The target is a DUF924 domain-containing protein from Sinorhizobium.

Target sequence: MSTTSGGRTRAIGLRLLLFDQLPRNMYRGSPLAFATDGLALREAQLAIGASADMAVPPEWRAFFYMPFEHSENLADQTTAVKLFTELGEPNYLDYAIRHRQVIEQFGRFPHRNAIVGRRSTSAEEAYLAQPGAGF

Starting minibinder sequence: MSAKAELFFKIAKLPLKNPKKEKELMKLLLELLELFKKLKNAEKKKNPKKSKKFKSKIKKSFAKIKKYVKDYEKEEEKQ

Structure prediction before any mutation:
């Protein structure tokens, strides 16, 4: 049996930051911000299925769950809320619930529409006009 | 693909055999992420002095990460 599981767990955390977190900050206003979301979500699904999230310090664990709340799929959003509920960090959970509410309402994130060349509906335009839209 | 994206994909493929260096690399990436958040806040508050400061720190952080990865690769080659 291999005894190197700790190194693989840290490697997953690095990849999640690189695929999910950093592009959003480096490529703000560009479709590139979202280009590796599918890779991040796939890595996160595999990691949680193997309980690799439980092998890292709590302050890193949230990064394993964030790819789910960035998905425009409602089932993934529900997974995110469950995971952040179990994590027990109120600010992360509040953010996850707010993300799911948007997907429940629109089926997608309206703040991405202009970035990715999607036309907004009238309801989405009203949402985007509110303070704090797009998180 | 930009040079910064290439650096990050290179990091994603690194053999992670040195726990101390892996932890330091993770710390460097988290520090970079925090600098981006501070820049976003400075831009939201329309503070050009802080925005310029954090842009400079981000550039230095990228250079530090690039050097760290280059040094890490050289040590792996010796083994």
């Amino acid at each position: 049996m291999s005894t190197t599981s700790g190194g693989r767990t840290r490697a997953i955390g690095l990849r999640l930051l690189l695929f999910d977190q950093l592009p959003r900050n480096m490529y703000r206003g560009s479709p590139l911000a979202f280009a590796t979301d599918g890779l991040a979500l796939r890595e996160a699904q595999l990691a949680i299925g193997a309980s690799a999230d439980m092998a890292v310090p709590p302050e890193w664990r949230a990064f394993f769950y964030m790819p789910f709340e960035h998905s425009e799929n409602l089932a993934d959003q529900t997974t995110a809320v469950k995971l952040f509920t179990e994590l027990g960090e109120p600010n992360y959970l509040d953010y996850a619930i707010r993300h799911r509410q948007v997907i429940e309402q629109f089926g997608r994130f309206p703040h991405r529409n202009a970035i990715v060349g999607r036309r907004s509906t009238s309801a989405e335009e009203a949402y985007l006009a509110q303070p704090g839209a797009g998180f | 693909m930009s040079a910064k994206a290439e650096l990050f994909f290179k990091i994603a493929k690194l053999p992670l055999k040195n726990p101390k260096k892996e932890k330091e690399l993770m710390k460097l990436l988290l520090e970079l992420l925090e600098l981006f958040k501070k820049l976003k806040n400075a831009e939201k508050k329309k503070n050009p002095k802080k925005s310029k400061k954090f842009k400079s720190k981000i550039k230095k952080s990228f250079a530090k990460i690039k050097k760290y990865v280059k040094d890490y690769e050289k040590e792996e080659e010796k083994q």

All structures and outcomes below were computed, and none was confirmed by experiment.

In terms of predicted binding, F9M/P19D/E76L was an improvement over the starting design and became the best design so far. Binder P19 had only grazed target R10, whereas D19 formed a salt bridge with it. M9 brushed target F19, where F9 had made no lasting contact, and position 76 stayed off the interface. Binder A12 also gained contact with target F19. The new charge pair was a plausible contributor, though it was not tested alone.

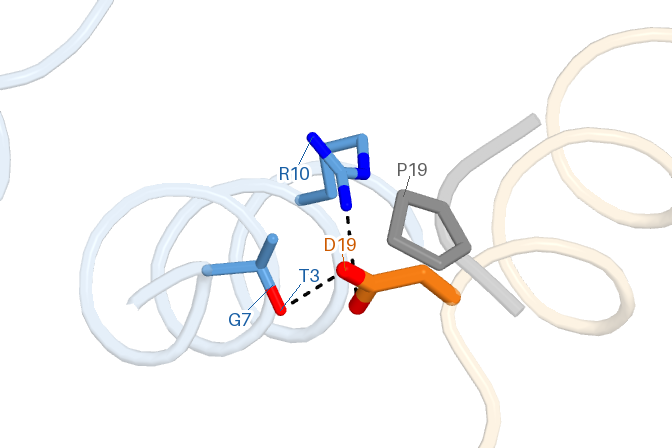
P19D near target T3, G7 and R10, with the old side chain in gray, the new one in orange and target residues in blue. Only one of the repeated predictions is pictured each time, with dashes for its possible hydrogen bonds; the discussion ignores those that don't recur across predictions.

One would expect the A12G/L16F/M26L variant to bind far more weakly than the best design so far, and it was dropped. It could not be placed reliably on the target. Binder A12 had rested against target F19, L16 against A11, and M26 against G13, L14, L17 and W60. Branched leucine may have fitted that last site less well than flexible methionine, but the three effects could not be separated.

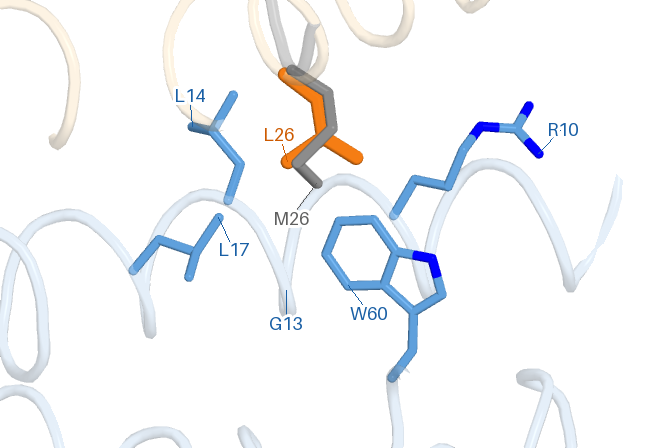
M26L beside target R10, G13, L14, L17 and W60.

Binding was modelled for L33Y/F36Y, which hurt it badly, leaving no dependable complex. In the binder's second helix, L33 had lain against target Q21, L22 and N25, and F36 against target N25 and M26. Both substitutions added a hydroxyl, and the first added considerable bulk, perhaps more than this patch could accommodate.

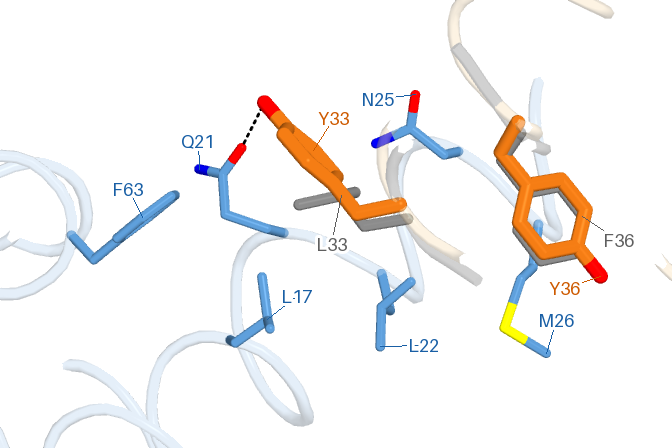
L33Y/F36Y with target L17, Q21, L22, N25, M26 and F63.

L16Q/L30F/L33Q was flagged as probably much looser than the best design so far, and its position on the target was unresolved. Binder L16 had contacted target A11, L30 had met L17 and W60, and L33 had covered Q21, L22 and N25. The glutamines put polar amides in place of nonpolar contacts, while phenylalanine needed more room. Either kind of change could have disrupted the fit.

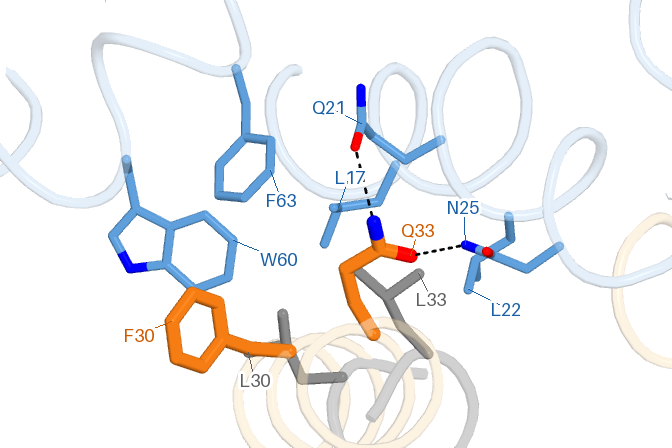
L33Q and L30F with target L17, Q21, L22, N25, W60 and F63.

For K23E/K40H, the computed call was no real difference, so the best design so far stood. Binder K23 had leaned on target R10, but E23 only skimmed W60. H40 kept the contact K40 had made with target R28 and added a hydrogen bond. Elsewhere, binder L16 gained target L14, while S2 lost its hydrogen bond to target Y27 and L29 lost target L14 and L22. Gains and losses may have cancelled.

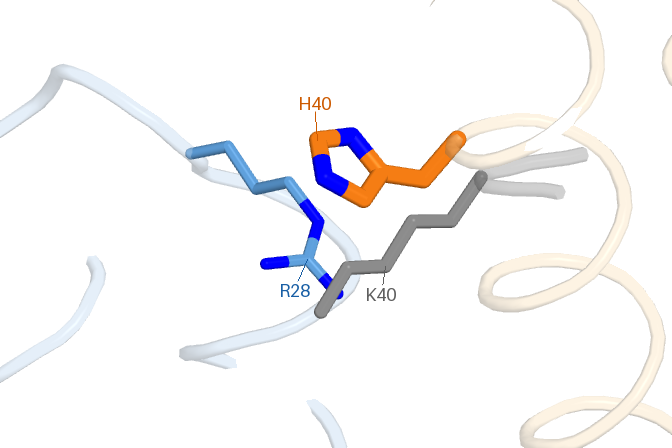
K40H next to target R28.

With S2D/A5L/L14Y, the binder's predicted affinity rose, and this variant became the best design so far. Near the binder's N-terminus, D2 kept the serine's hydrogen bond to target Y27 and also settled against target Y27 and L32. L5 pressed on the Y27 ring, which alanine had scarcely reached. Neither residue at binder position 14 made a consistent contact. Fuller coverage of Y27 seemed the likeliest explanation.

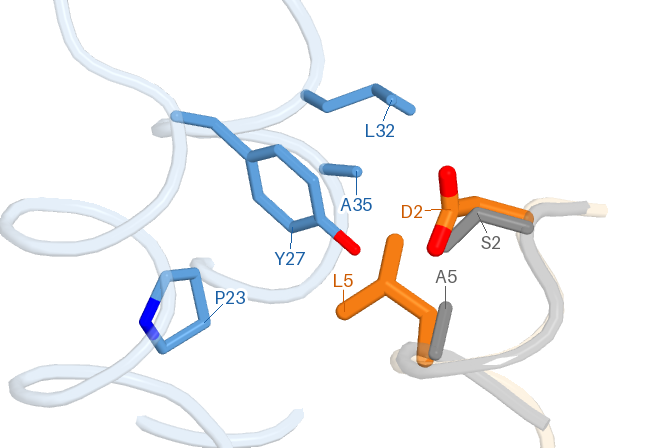
A5L and S2D with target P23, Y27, L32 and A35.

In terms of predicted binding, K4W/E22V was a large step backward from the best design so far. Binder W4 contacted target M26 just as K4 had. V22 still touched target R10 but could make neither the glutamate's salt bridge to it nor its hydrogen bond to the backbone of target A11. Those polar losses may have been costly, although binder D2, M9 and F62 also shed contacts.

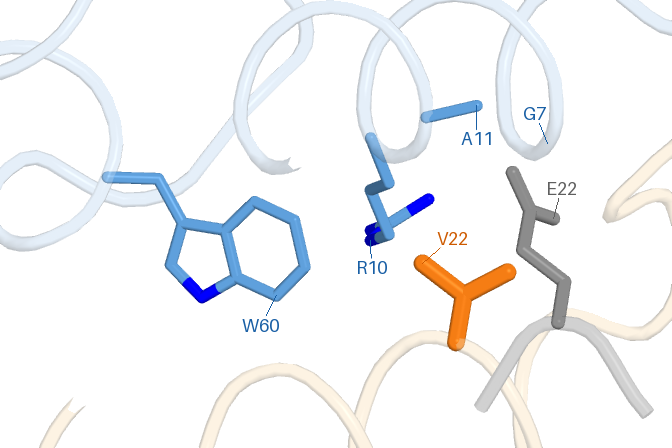
E22V among target G7, R10, A11 and W60.

The M9I/F62L variant would be expected to bind much more weakly than the best design so far, and no credible binding arrangement emerged. Binder M9 had reached target F19 and L39, and F62, in the third helix, had contacted target M26. Both replacements were hydrophobic but shorter, suggesting that reach and shape mattered as well as nonpolar character.

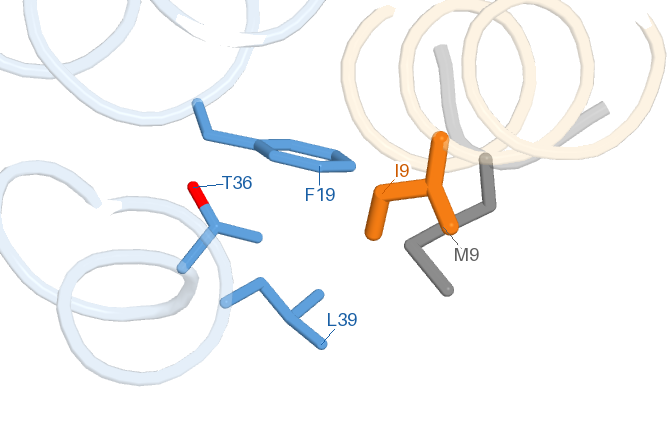
M9I facing target F19, T36 and L39.

Binding was computed for D19P/K23F/M26F, which hurt it. Restoring proline at binder position 19 removed a salt bridge with target R10, and F23 only glanced off that arginine, where K23 had lain against it. Binder F26 kept the methionine's contacts with target G13, L14 and W60 and added L17. The extra hydrophobic contact apparently did not make up for the weaker hold on R10.

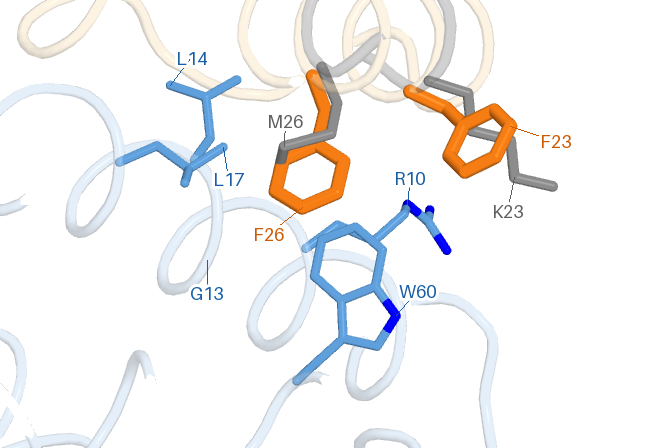
M26F and K23F with target R10, G13, L14, L17 and W60.

A12G/K40G was flagged as probably tighter than the best design so far and was carried forward. Binder G12 kept the backbone hydrogen bond to target R15 but gave up the alanine's side-chain contacts with R15 and F19. G40 hardly reached target R28, against which K40 had rested. The contacts did not explain the gain, though removing a positive charge beside an arginine may have eased repulsion.

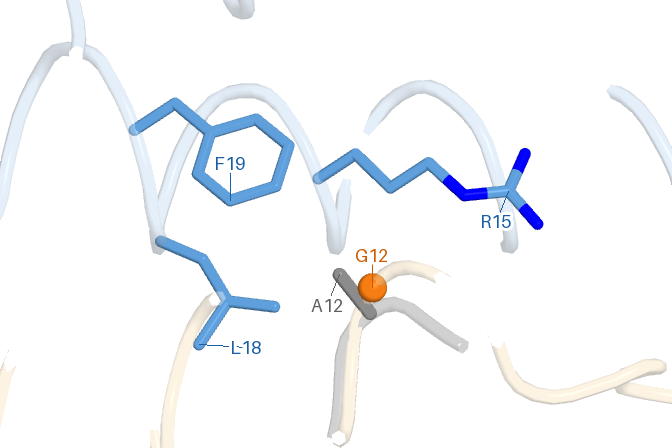
A12G near target R15, L18 and F19.

For M9F/S51I/K66R, the predicted call was much worse, and the variant was discarded. Binder F9 contacted target F19 as well as the methionine's partners, T36 and L39. Positions 51 and 66 remained away from the target. However, binder L5 lost target P23 and L32, and L29 lost target L22. The rigid ring may have shifted the binder enough to loosen these other contacts.

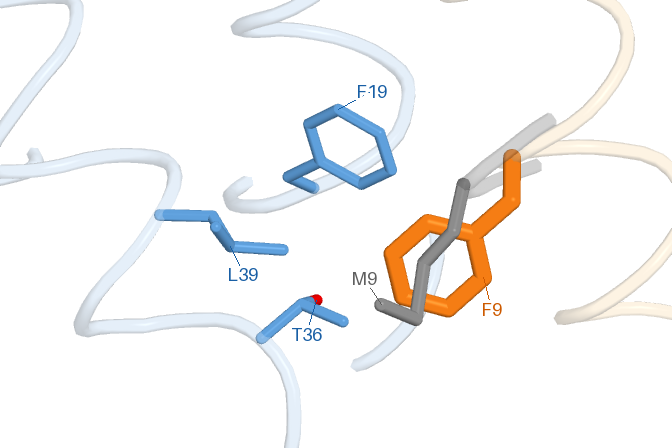
M9F against target F19, T36 and L39.

When the binder was modified by D2E/G12V/L25A, its predicted affinity fell sharply, and no trustworthy complex was obtained. Binder D2 had engaged target Y27 and L32, G12 had hydrogen-bonded through its backbone to R15, and L25 had covered target L14. Valine might have crowded the close approach to R15, alanine might have left L14 uncovered, or the longer glutamate might have been misaligned with Y27.

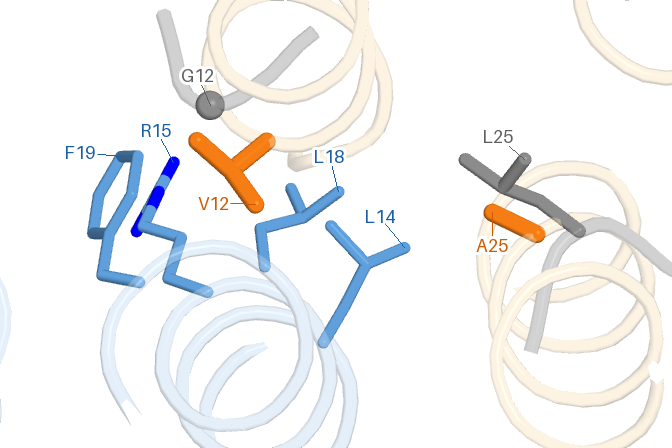
G12V/L25A, with the variant laid onto the earlier design's pose, beside target L14, R15, L18 and F19.

In terms of modelled binding, M9R/L16I/L33M was a step backward from the best design so far. Binder R9 kept target L39 but lost T36, and brought a charge to a largely nonpolar patch. I16 kept target A11 but lost L14. M33 retained target Q21 and L22 while trading N25 for L17. Each position gave up a contact, so the cost may have been shared.

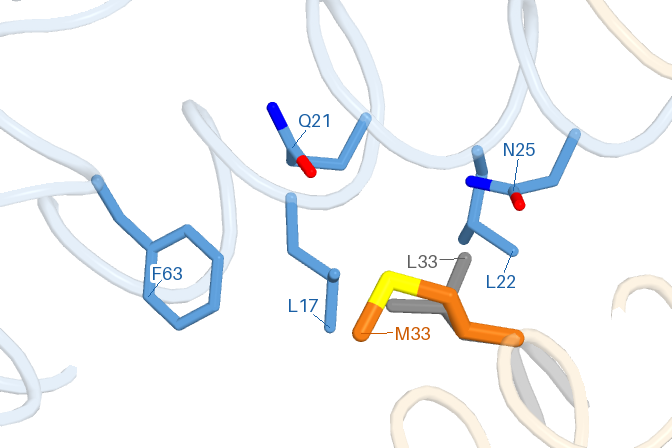
L33M with target L17, Q21, L22, N25 and F63.

One would expect the F8H/M9Y variant to bind far less tightly than the best design so far, and its placement was too uncertain to interpret. In the binder's first helix, F8 had nestled among target L18, L22 and M26, and M9 against T36 and L39. Histidine presumably suited the hydrophobic cluster poorly, while tyrosine again put a rigid ring at position 9.

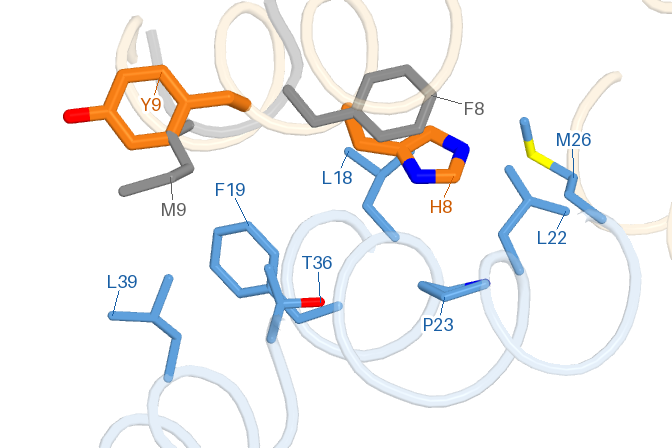
F8H/M9Y with target L18, F19, L22, P23, M26, T36 and L39.

Binding was modelled for G12A/L25I, which neither helped nor hurt it appreciably and was not adopted. Binder A12 kept the backbone hydrogen bond to target R15 and regained contact with R15 and F19. I25 covered target L14 as leucine had, while binder L16 lost target A11. Position 12 seemed to accept either small residue, hinting that the earlier A12G/K40G gain owed more to position 40.

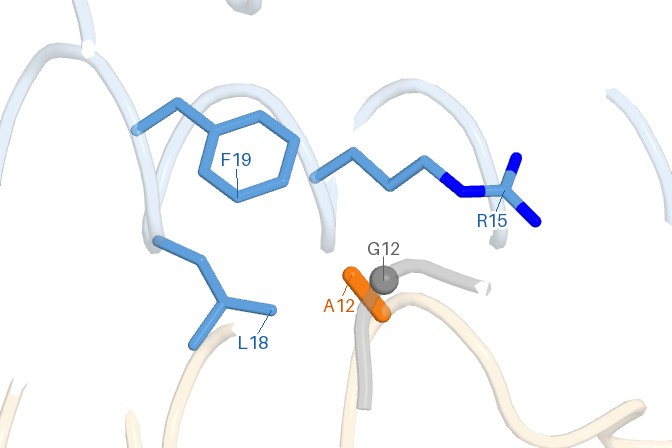
G12A near target R15, L18 and F19.

I11R/L29I was flagged as probably much looser than the best design so far, with no convincing fit to the target. Binder I11 had contacted target L18, and L29 had spanned target L14, L18 and L22. Arginine brought a charge to this row of leucines, and isoleucine moved a branch closer to the binder's backbone. Either could have spoiled the close hydrophobic fit.

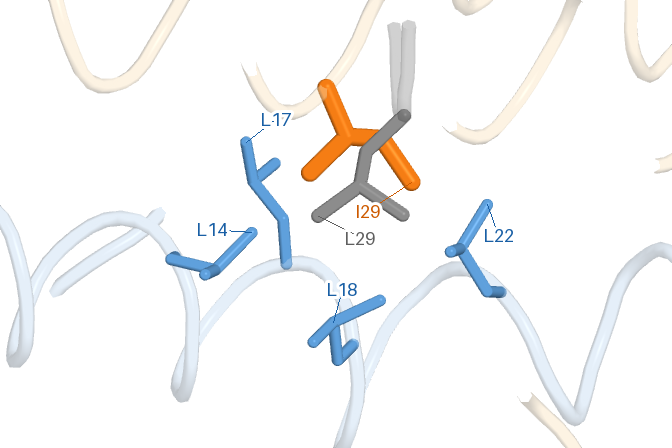
L29I along target L14, L17, L18 and L22.

For K23S/L32F, the computed call was far worse. Binder S23 removed a like charge from beside target R10 but also lost most of the lysine's contact with it. Binder F32 met target M26 instead of L22. Although binder L5 gained a backbone hydrogen bond to target Y27, it lost P23, and both L5 and D2 lost target L32. The larger ring may have displaced the binder's N-terminal end.

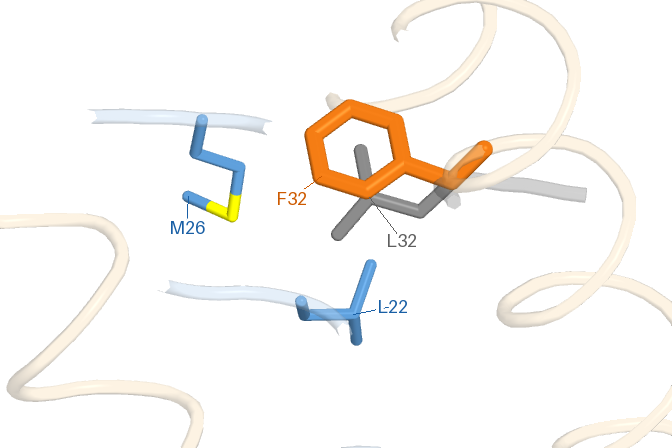
L32F with target L22 and M26.

With L16F/P48I, the binder's predicted affinity rose, and both substitutions were kept. In the loop after the binder's first helix, F16 retained the leucine's contacts with target A11 and L14 and extended to R15, where a ring could lie along the arginine side chain. Position 48 stayed off the interface, though replacing proline might have steadied the third helix. Binder E22 gained target L14, and L29 exchanged L14 for L17. With both A12G and L16F now accommodated, M26L became the main suspect in their earlier joint loss.

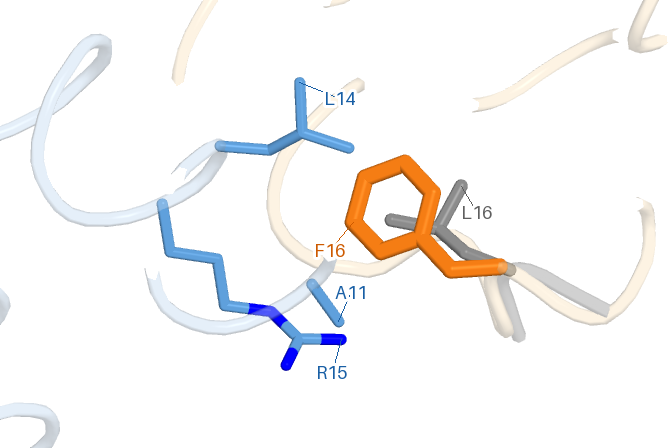
L16F against target A11, L14 and R15.

This last variant was the best overall, with a confidently modelled interface and far better predicted binding than the start. It carried S2D/A5L/F9M/A12G/L14Y/L16F/P19D/K40G/P48I/E76L.

Final sequence: MDAKLELFMKIGKYPFKNDKKEKELMKLLLELLELFKKLGNAEKKKNIKKSKKFKSKIKKSFAKIKKYVKDYEKELEKQ

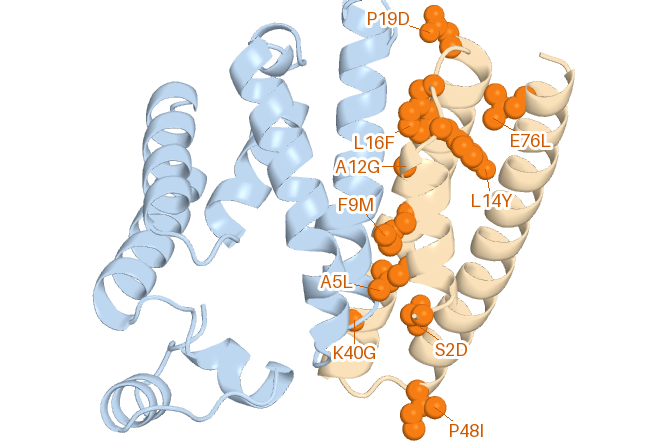
The whole final complex, with the target in pale blue, the binder in pale orange and side chains that differ from the start as orange spheres.

For this target, the predictions favor a closely fitted hydrophobic core with polar anchors at its edges, although substitutions came in groups and single-position preferences remain inferences. Binder F8, I11, L25, L29 and L32 covered the target's row of L14, L17, L18 and L22. Binder M26 and L30 met target W60, L33 and F36 lay over N25, and F8, F36 and F62 converged on target M26. Flexible methionine was favored at binder positions 9 and 26, and leucine or isoleucine at 25.

At the edges, the predictions favor acidic binder residues at 19 and 22 to pair with target R10, and D2 and L5 around target Y27. Near target R15, they favor glycine or alanine at 12, preserving the backbone hydrogen bond, and phenylalanine at 16. Lysine at 40, beside target R28, appeared dispensable. They argue against polar or charged residues at binder positions 8, 9, 11 and 33, added aromatic rings at 9, 30, 32 and 33, shorter side chains at 25 and 62, and losing the salt bridges to R10.